Q: What is the target?

A: A MarR family transcriptional regulator from Rhizobiaceae, or possibly one domain of it. The site in question is mostly helical, with some strand and loop.

Q: The target sequence is: MDRPASQRLLIQELLNFSRKLRAHFDALVRQKGLTLPRVRVLYTLLAEDGQTQKALADELEIETPTLVRLLDSMEEQGLIERRALKTDRRAKQIFMTSTGAAVAAEMSVFADHFRDRLLVGMIDGDINGGLAMVRHLLDRLVDMGEGAPDRE

The starting design, a 92-residue minibinder, is: DDDDDDDDDDFERAILGQILIALYIIVKRAIREGKSPEEVREAIQEFLGFLSPDFKEVAKKLLERIKGMSIEEIIEFLQKAIDKHQGFLGFQ

Predicted complex (target, then binder):
């Protein structure tokens, strides 16, 4: 296979994998009476609790008004709470409740178990190589999307 | 020599590891917010009480292990347990 053909196939298969992976997680999350966006909020807060609404919207790549409606629903369900900073009342921080943390912990266990089963048979070299490739592609997309000046 | 239940041990360890991480976050936040020791214990019980049946046995063991500990002792216990599990996971 020549280089241009391999490049096209690589991108096509990454997209295919991403779509199928999300379909698997969406089906599981619905079984728990949740939605994938809500679980993603909890995962992000498990990694870093107390993020602002703006930072969280940026991390999840959704628009702020969409996130606000999602957080309203999650707060009504007792999964999160919002607090204004004493030093800046305009900057609201998002925290998990004990219930939200329990949901996040359980979904994390399932995600870890699924990942371990998905990656069966891969050696460390394959995993590290794949990680390096994906990180490079993501870095390239950031540079291309920010409209950075030419660095020639 | 005895590797008979490695899969079950790995799954139980993964459950324990994620529960310990989430619990540590809850406790540290409660302390940062100035919550009383009783309020911290209530947050711990609330978190563990919302876990599904598959996780309840691990939760009961954790409650028994921290029963009678001060909040400071609980933090030290959680930190040591997380370090142990992260070190173990690093060899997988």
């Amino acid at each position: 296979m020549d280089r241009p053909a391999s490049q096209r196939l690589l991108i096509q298969e990454l997209l295919n994998f991403s779509r199928k992976l999300r379909a698997h997680f969406d089906a599981l999350v619905r079984q728990k009476g949740l939605t994938l966006p809500r679980v993603r909020v909890l995962y992000t807060l498990l990694a870093e609790d107390g993020q602002t609404q703006k930072a969280l919207a940026d991390e999840l790549e959704i628009e702020t008004p969409t996130l606000v409606r999602l957080l309203d629903s999650m707060e009504e369900q007792g999964l999160i709470e919002r607090r204004a900073l004493k030093t800046d009342r305009r900057a609201k921080q998002i925290f998990m409740t004990s219930t939200g943390a329990a949901v996040a912990a359980e979904m994390s266990v399932f995600a870890d178990h699924f990942r371990d089963r998905l990656l069966v048979g891969m050696i460390d070299g394959d995993i590290n190589g794949g990680l390096a490739m994906v990180r490079h592609l993501l870095d390239r997309l950031v540079d291309m999307g920010e409209g950075a000046p030419d660095r020639e | 020599d005895d590797d008979d239940d490695d899969d079950d041990d790995d799954f139980e360890r993964a459950i324990l590891g994620q529960i310990l991480i989430a619990l540590y976050i809850i406790v540290k936040r409660a302390i940062r917010e100035g919550k009383s020791p009783e309020e911290v214990r209530e947050a711990i019980q609330e978190f563990l009480g919302f876990l599904s049946p598959d996780f309840k046995e691990v939760a009961k063991k954790l409650l028994e292990r921290i029963k009678g500990m001060s909040i400071e002792e609980i933090i030290e216990f959680l930190q040591k347990a997380i370090d142990k599990h992260q070190g173990f996971l690093g060899f997988q």

How does it sit on the target?

A: It has no reliable predicted position. Every structure and binding effect here comes from computation, not from measurement in a laboratory. Each step mutates the working design, meaning the best binder so far, and is compared with it.

Q: The first step puts glycine in place of Ile15, lysine in place of Arg29, arginine in place of Ser52 and tyrosine in place of Phe55. Better, worse or a tie?

A: Worse, as predicted. Neither version docks convincingly, so contacts cannot explain it. Glycine does tend to loosen helices, and position 15 lies in the binder's first helix.

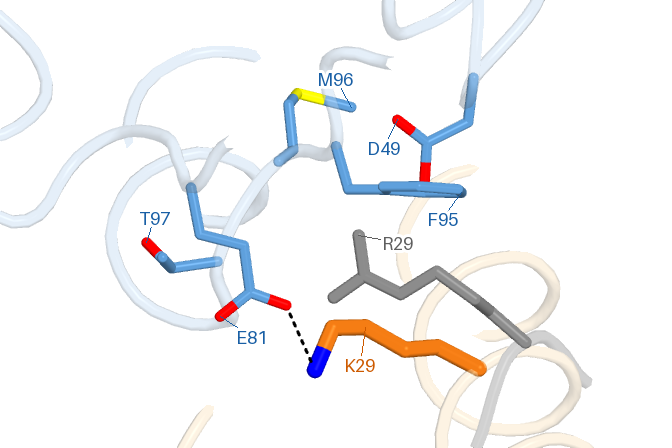
Lysine in place of Arg29 near target Asp49, Phe95 and Met96, with the old side chain gray, the new one orange and target residues blue. The close-ups each come from a single predicted structure, whose polar contacts are dashed; a bond that most other predictions lack is treated as absent in the text.

Q: Is it a downgrade to have aspartate in place of Gln18, tyrosine in place of Ile26, arginine in place of Glu46 and methionine in place of Phe47?

A: Yes, a predicted downgrade. These mutations span the binder's first two helices and leave its placement uncertain.

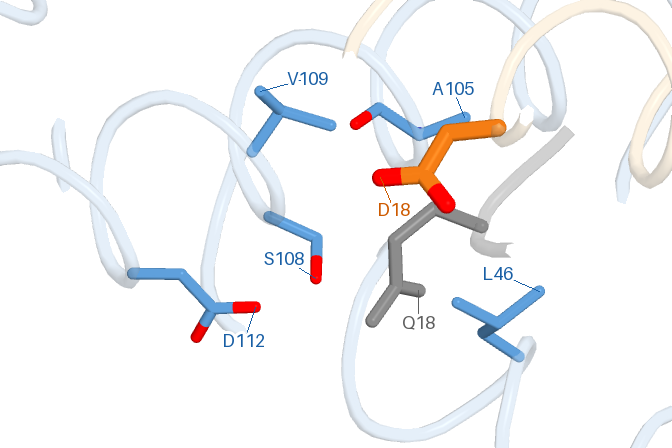
Aspartate in place of Gln18, with target Ser108, Val109 and Asp112.

Q: Any binding benefit from tyrosine in place of Phe11, asparagine in place of Ile26, tyrosine in place of Phe47 and histidine in place of Ser52?

A: None; the set is a predicted liability. It adds polar groups, but no dependable interface appears.

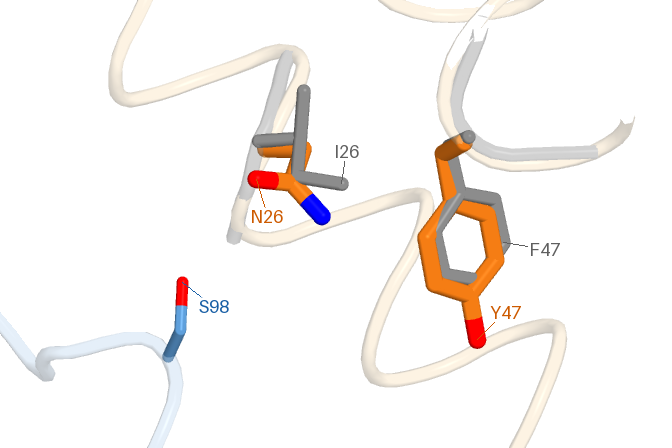
Tyrosine in place of Phe47 and asparagine in place of Ile26, with target Ser98 and the earlier binder overlaid on the new pose.

Q: Take methionine in place of Ile19, glutamine in place of Glu33, arginine in place of Phe50 and valine in place of Leu51. Does that sacrifice binding strength?

A: Yes, predicted strength drops. With the binding position still unresolved, no cause can be traced.

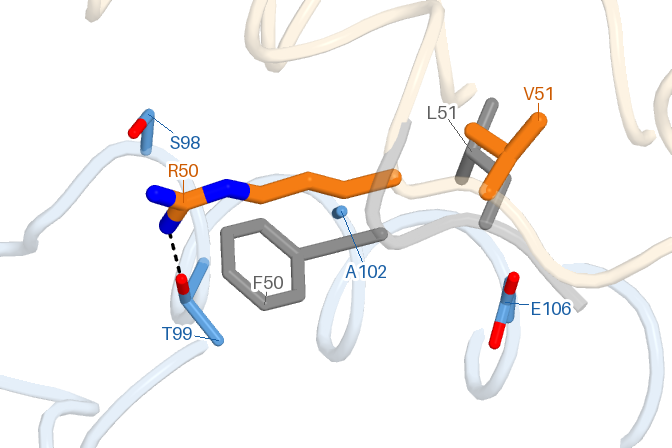
Arginine in place of Phe50 and valine in place of Leu51, with target Ser98, Thr99, Ala102 and Glu106.

Q: Evaluate threonine in place of Ile19, lysine in place of Arg29, leucine in place of Phe47 and glutamate in place of Phe50.

A: This probably underperforms the working design. Two hydrophobic side chains turn polar, and the modelled binder remains unsettled.

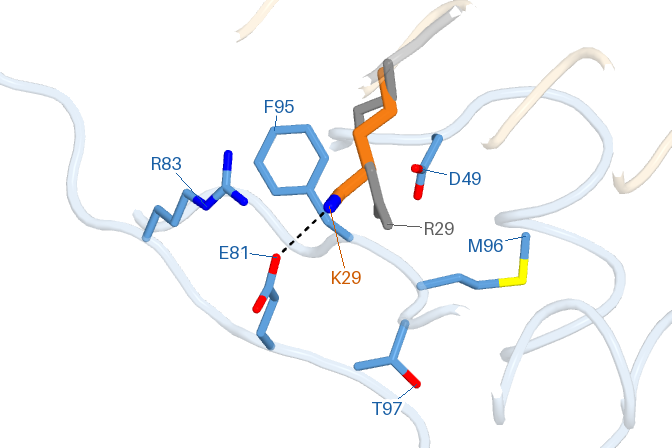
Lysine in place of Arg29, with target Asp49, Arg83 and Phe95.

Q: Better, worse or a tie for glutamine in place of Glu33, arginine in place of Phe47, lysine in place of Ser52 and leucine in place of Phe55?

A: Worse, in the prediction. The binder becomes less acidic without finding a clear footing.

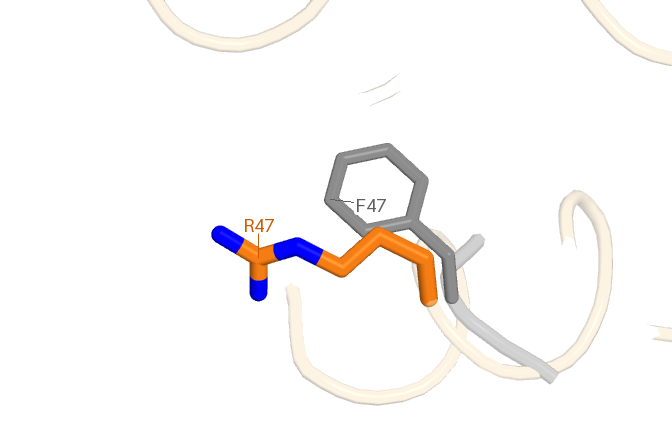
Arginine in place of Phe47, with the earlier binder overlaid on the new pose and no target residue near enough to draw.

Q: Should alanine in place of Ile26, glutamate in place of Arg29, and leucine in place of both Phe50 and Phe55 count as a downgrade?

A: Yes, a computed downgrade. Three side chains shrink and one charge reverses, with no trustworthy contacts to interpret.

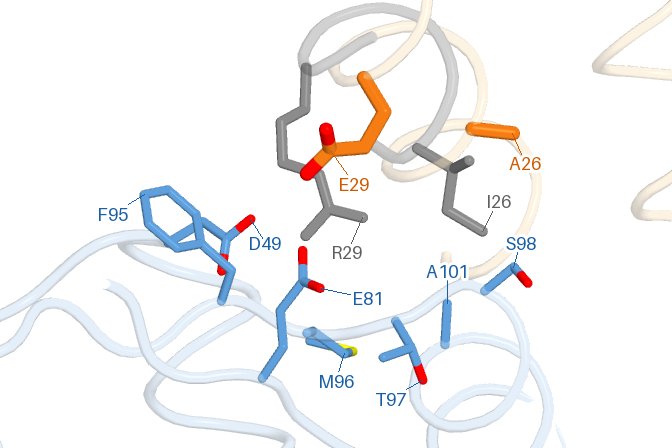
Glutamate in place of Arg29 and alanine in place of Ile26, with target Asp49, Met96 and Ala101.

Q: Any benefit from valine in place of Arg29 and tyrosine in place of Ser52?

A: None is predicted, only harm. Both positions become more hydrophobic, yet the docking stays doubtful.

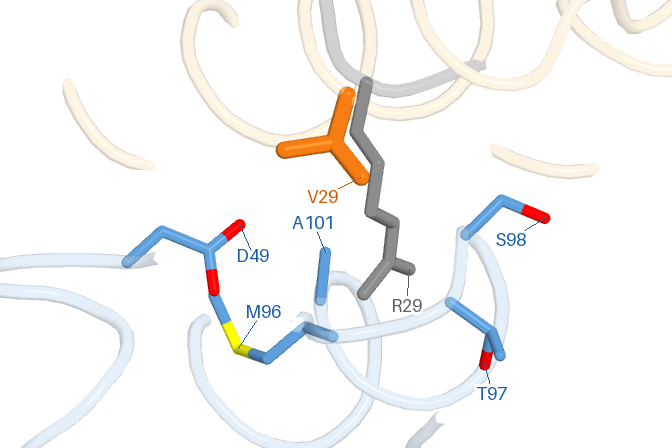
Valine in place of Arg29, with target Asp49 and Met96 and the earlier binder overlaid on the new pose.

Q: Is strength sacrificed with isoleucine in place of Arg29, histidine in place of Ala43, leucine in place of Glu46 and tyrosine in place of Phe50?

A: Yes, binding is expected to weaken. No credible interface forms to say why, and the starting design remains the working design.

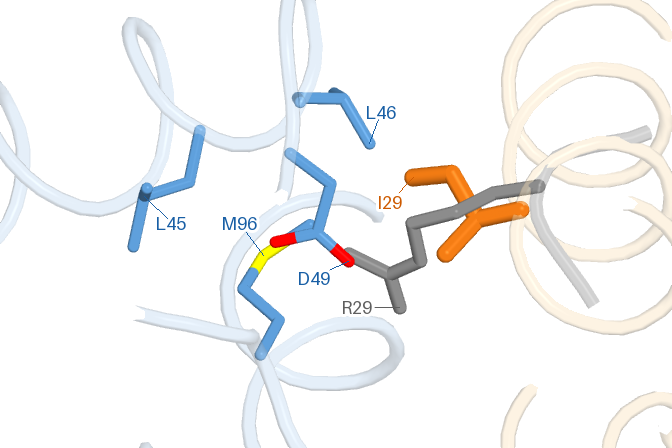
Isoleucine in place of Arg29, with target Leu45, Leu46 and Asp49 and the earlier binder overlaid on the new pose.

Q: How do arginine in place of Ala14 and methionine in place of Phe47 compare with the working design?

A: They probably outperform it by a wide margin, and both are kept. The binder now takes a defined position. In its first helix, Arg14 forms a salt bridge with target Asp116, though it lies near the like-charged target Arg115. In its second, Met47 rests against target Ser98, Ala101 and Ala102.

A flexible methionine may fit those small residues better than a rigid ring does. However, it brought no gain among the second step's mutations, and neither change is tested alone.

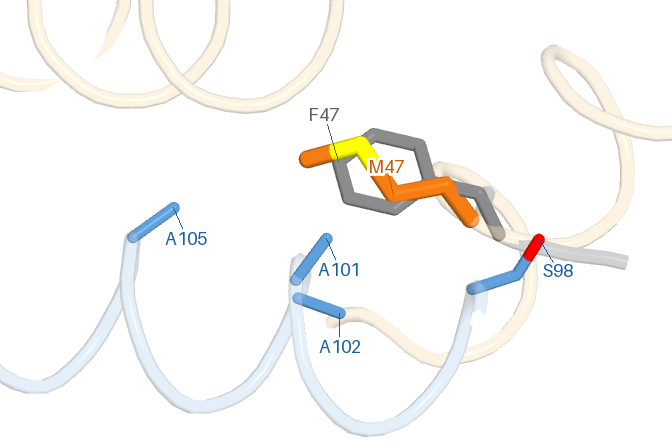
Methionine in place of Phe47, with target Ser98, Ala101 and Ala102.

Q: Now glutamate in place of Phe11, aspartate in place of Gln18, valine in place of Ile25 and histidine in place of Leu89: better, worse or a tie?

A: Far better, as modelled, and all four carry forward. Binder Phe11 leaned on target His113, whereas Glu11 hydrogen-bonds to it. Binder Gln18 touched target Ala105, Ser108 and Val109 and hydrogen-bonded to Asp112. Asp18 stays against Ser108 and Val109 and bonds to the Val109 backbone, though it brings negative charge close to Asp112.

Binder Val25 keeps the isoleucine's contacts with target Leu46, Asp49 and Met96, while loop residue His89 gives up the leucine's contact with Leu46. Elsewhere, binder Ala22 settles against target Ala105, and binder Arg14 meets target Asp112 and escapes Arg115. A better seating of the first helix may outweigh the losses.

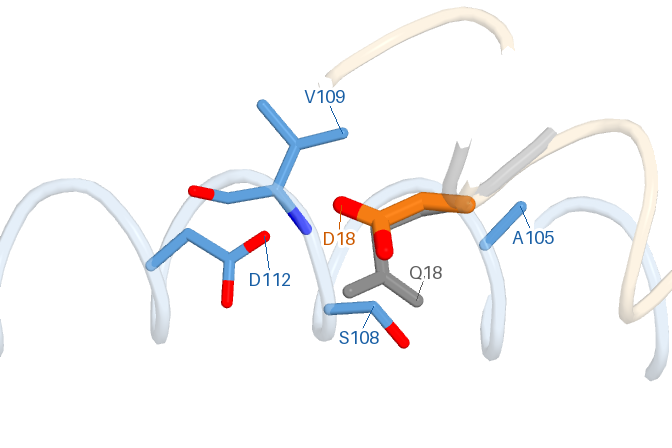
Aspartate in place of Gln18, with target Ala105, Ser108, Val109 and Asp112.

Q: Would glutamate in place of Arg14, threonine in place of Ile15, tyrosine in place of Asp18 and methionine in place of Arg29 be a downgrade?

A: Yes, a large predicted downgrade, so the working design stands. Binder Glu14 replaces the salt bridge to target Asp116 with negative charge beside both Asp112 and Asp116. Binder Met29 still touches target Phe95, but loses the arginine's salt bridge to Asp49 and hydrogen bond to the Met96 backbone.

Binder Thr15 retains contact with target Val109, and Tyr18 trades the backbone bond there for one to target Asp112. The lost charge pairs are the likeliest cause, though neither is isolated.

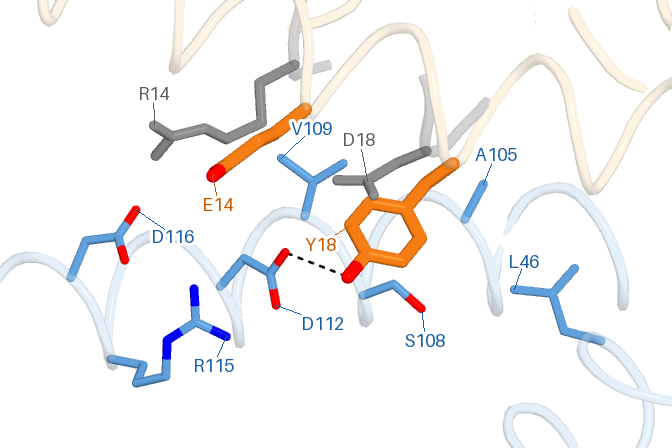
Tyrosine in place of Asp18 and glutamate in place of Arg14, with target Val109, Asp112, Arg115 and Asp116.

Q: Any binding benefit from proline in place of Ala22, alanine in place of Phe50, threonine in place of Ser52 and leucine in place of Gln92?

A: Yes, a predicted benefit, and this becomes the working design. Binder Gln92 had no stable partner, but Leu92 nestles against target Leu21, Phe25 and Phe114, and its backbone hydrogen-bonds to target Arg115. Proline often strains a helix, yet binder Pro22 adds target Leu46 and Ala104 to the alanine's contacts with Ala101 and Ala105.

Binder Thr52 keeps the serine's hydrogen bonds to target Glu106 and adds packing. Binder Ala50 only grazes target Ser98 and Thr99, where the phenylalanine rested, and binder Glu46 loses its hydrogen bond to Ser98. Binder Arg14 gains a salt bridge to target Asp112. Added hydrophobic contact plausibly helps, but the credit belongs to the set.

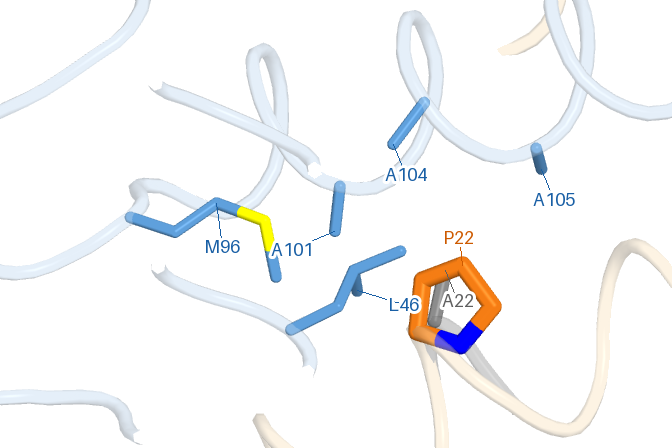
Proline in place of Ala22, with target Leu46, Ala101, Ala104 and Ala105.

Q: Do tryptophan in place of Pro22, lysine in place of Leu51, asparagine in place of Gly90 and tyrosine in place of Leu92 sacrifice strength?

A: Yes, predicted strength falls sharply, and none is kept. Binder Trp22 reaches further than proline, to target Leu42, Tyr43 and Met96, and hydrogen-bonds to Ser108. But binder Lys51 loses the leucine's packing against target Ala102 and Glu106. Binder Tyr92 keeps target Phe25 and the Arg115 bond, while exchanging Leu21 and Phe114 for Arg22. Binder Asn90, like the glycine, only brushes target Tyr43.

Binder Arg14 also loses its bridge to target Asp112, and binder Asp54 comes near the like-charged target Glu106. The bulky tryptophan may shift the helices, so touching more residues need not mean fitting better.

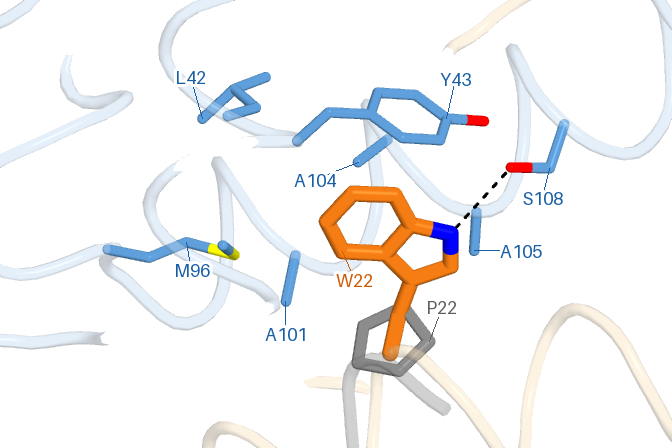
Tryptophan in place of Pro22, with target Leu42, Tyr43, Met96 and Ser108.

Q: Evaluate glutamine in place of Arg29 and aspartate in place of Glu33.

A: This probably falls far short of the working design. There, binder Arg29 pairs with target Asp49 and binder Glu33 with target Arg83. After the mutations, the binder has no reliable placement. Glutamine lacks the charge and aspartate has less reach, so these bridges may act as an anchor.

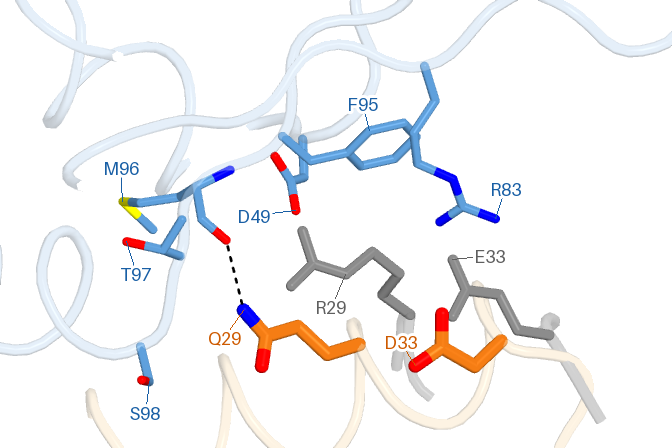
Glutamine in place of Arg29 and aspartate in place of Glu33, with target Asp49, Arg83, Phe95 and Met96.

Q: Which design comes out best?

A: The one from step thirteen, which also carries the mutations of steps ten and eleven. It is predicted to bind far better than the start, through a confidently modelled interface.

Its sequence is: DDDDDDDDDDEERRILGDILIPLYVIVKRAIREGKSPEEVREAIQEMLGALTPDFKEVAKKLLERIKGMSIEEIIEFLQKAIDKHQGFHGFL

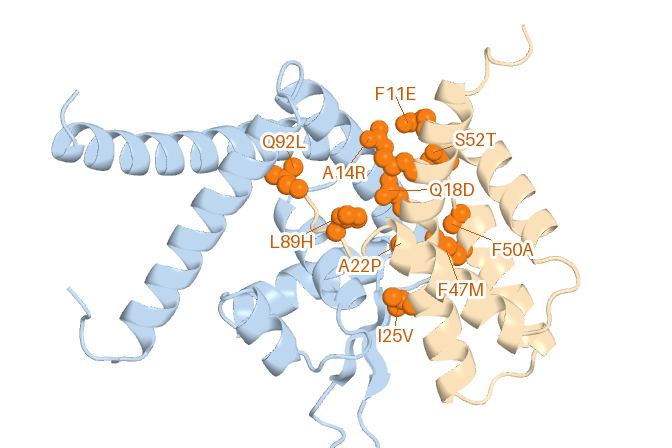
The final complex, with the target pale blue, the binder pale orange and side chains that differ from the start as orange spheres.

Q: What does this target want from a binder?

A: The predictions favor a helix with matched charges toward both ends: binder Arg14 against target Asp112 and Asp116, and binder Arg29 and Glu33 against target Asp49 and Arg83. Between them, compact binder residues such as Pro22 and Val25 cover target Leu46 and its surroundings.

Alongside, binder Met47 and Leu51 supply hydrophobic contact around target Ala101 and Ala102, and binder Thr52 hydrogen-bonds to target Glu106. In the binder's tail, Phe88, Phe91 and Leu92 cover a largely hydrophobic patch including target Phe25, Tyr43 and Phe114.

The predictions disfavor sets that put an acid at binder position 14, remove Arg29, or combine bulk at 22 with charge at 51. Since mutations always come in groups, each single-position preference remains an inference.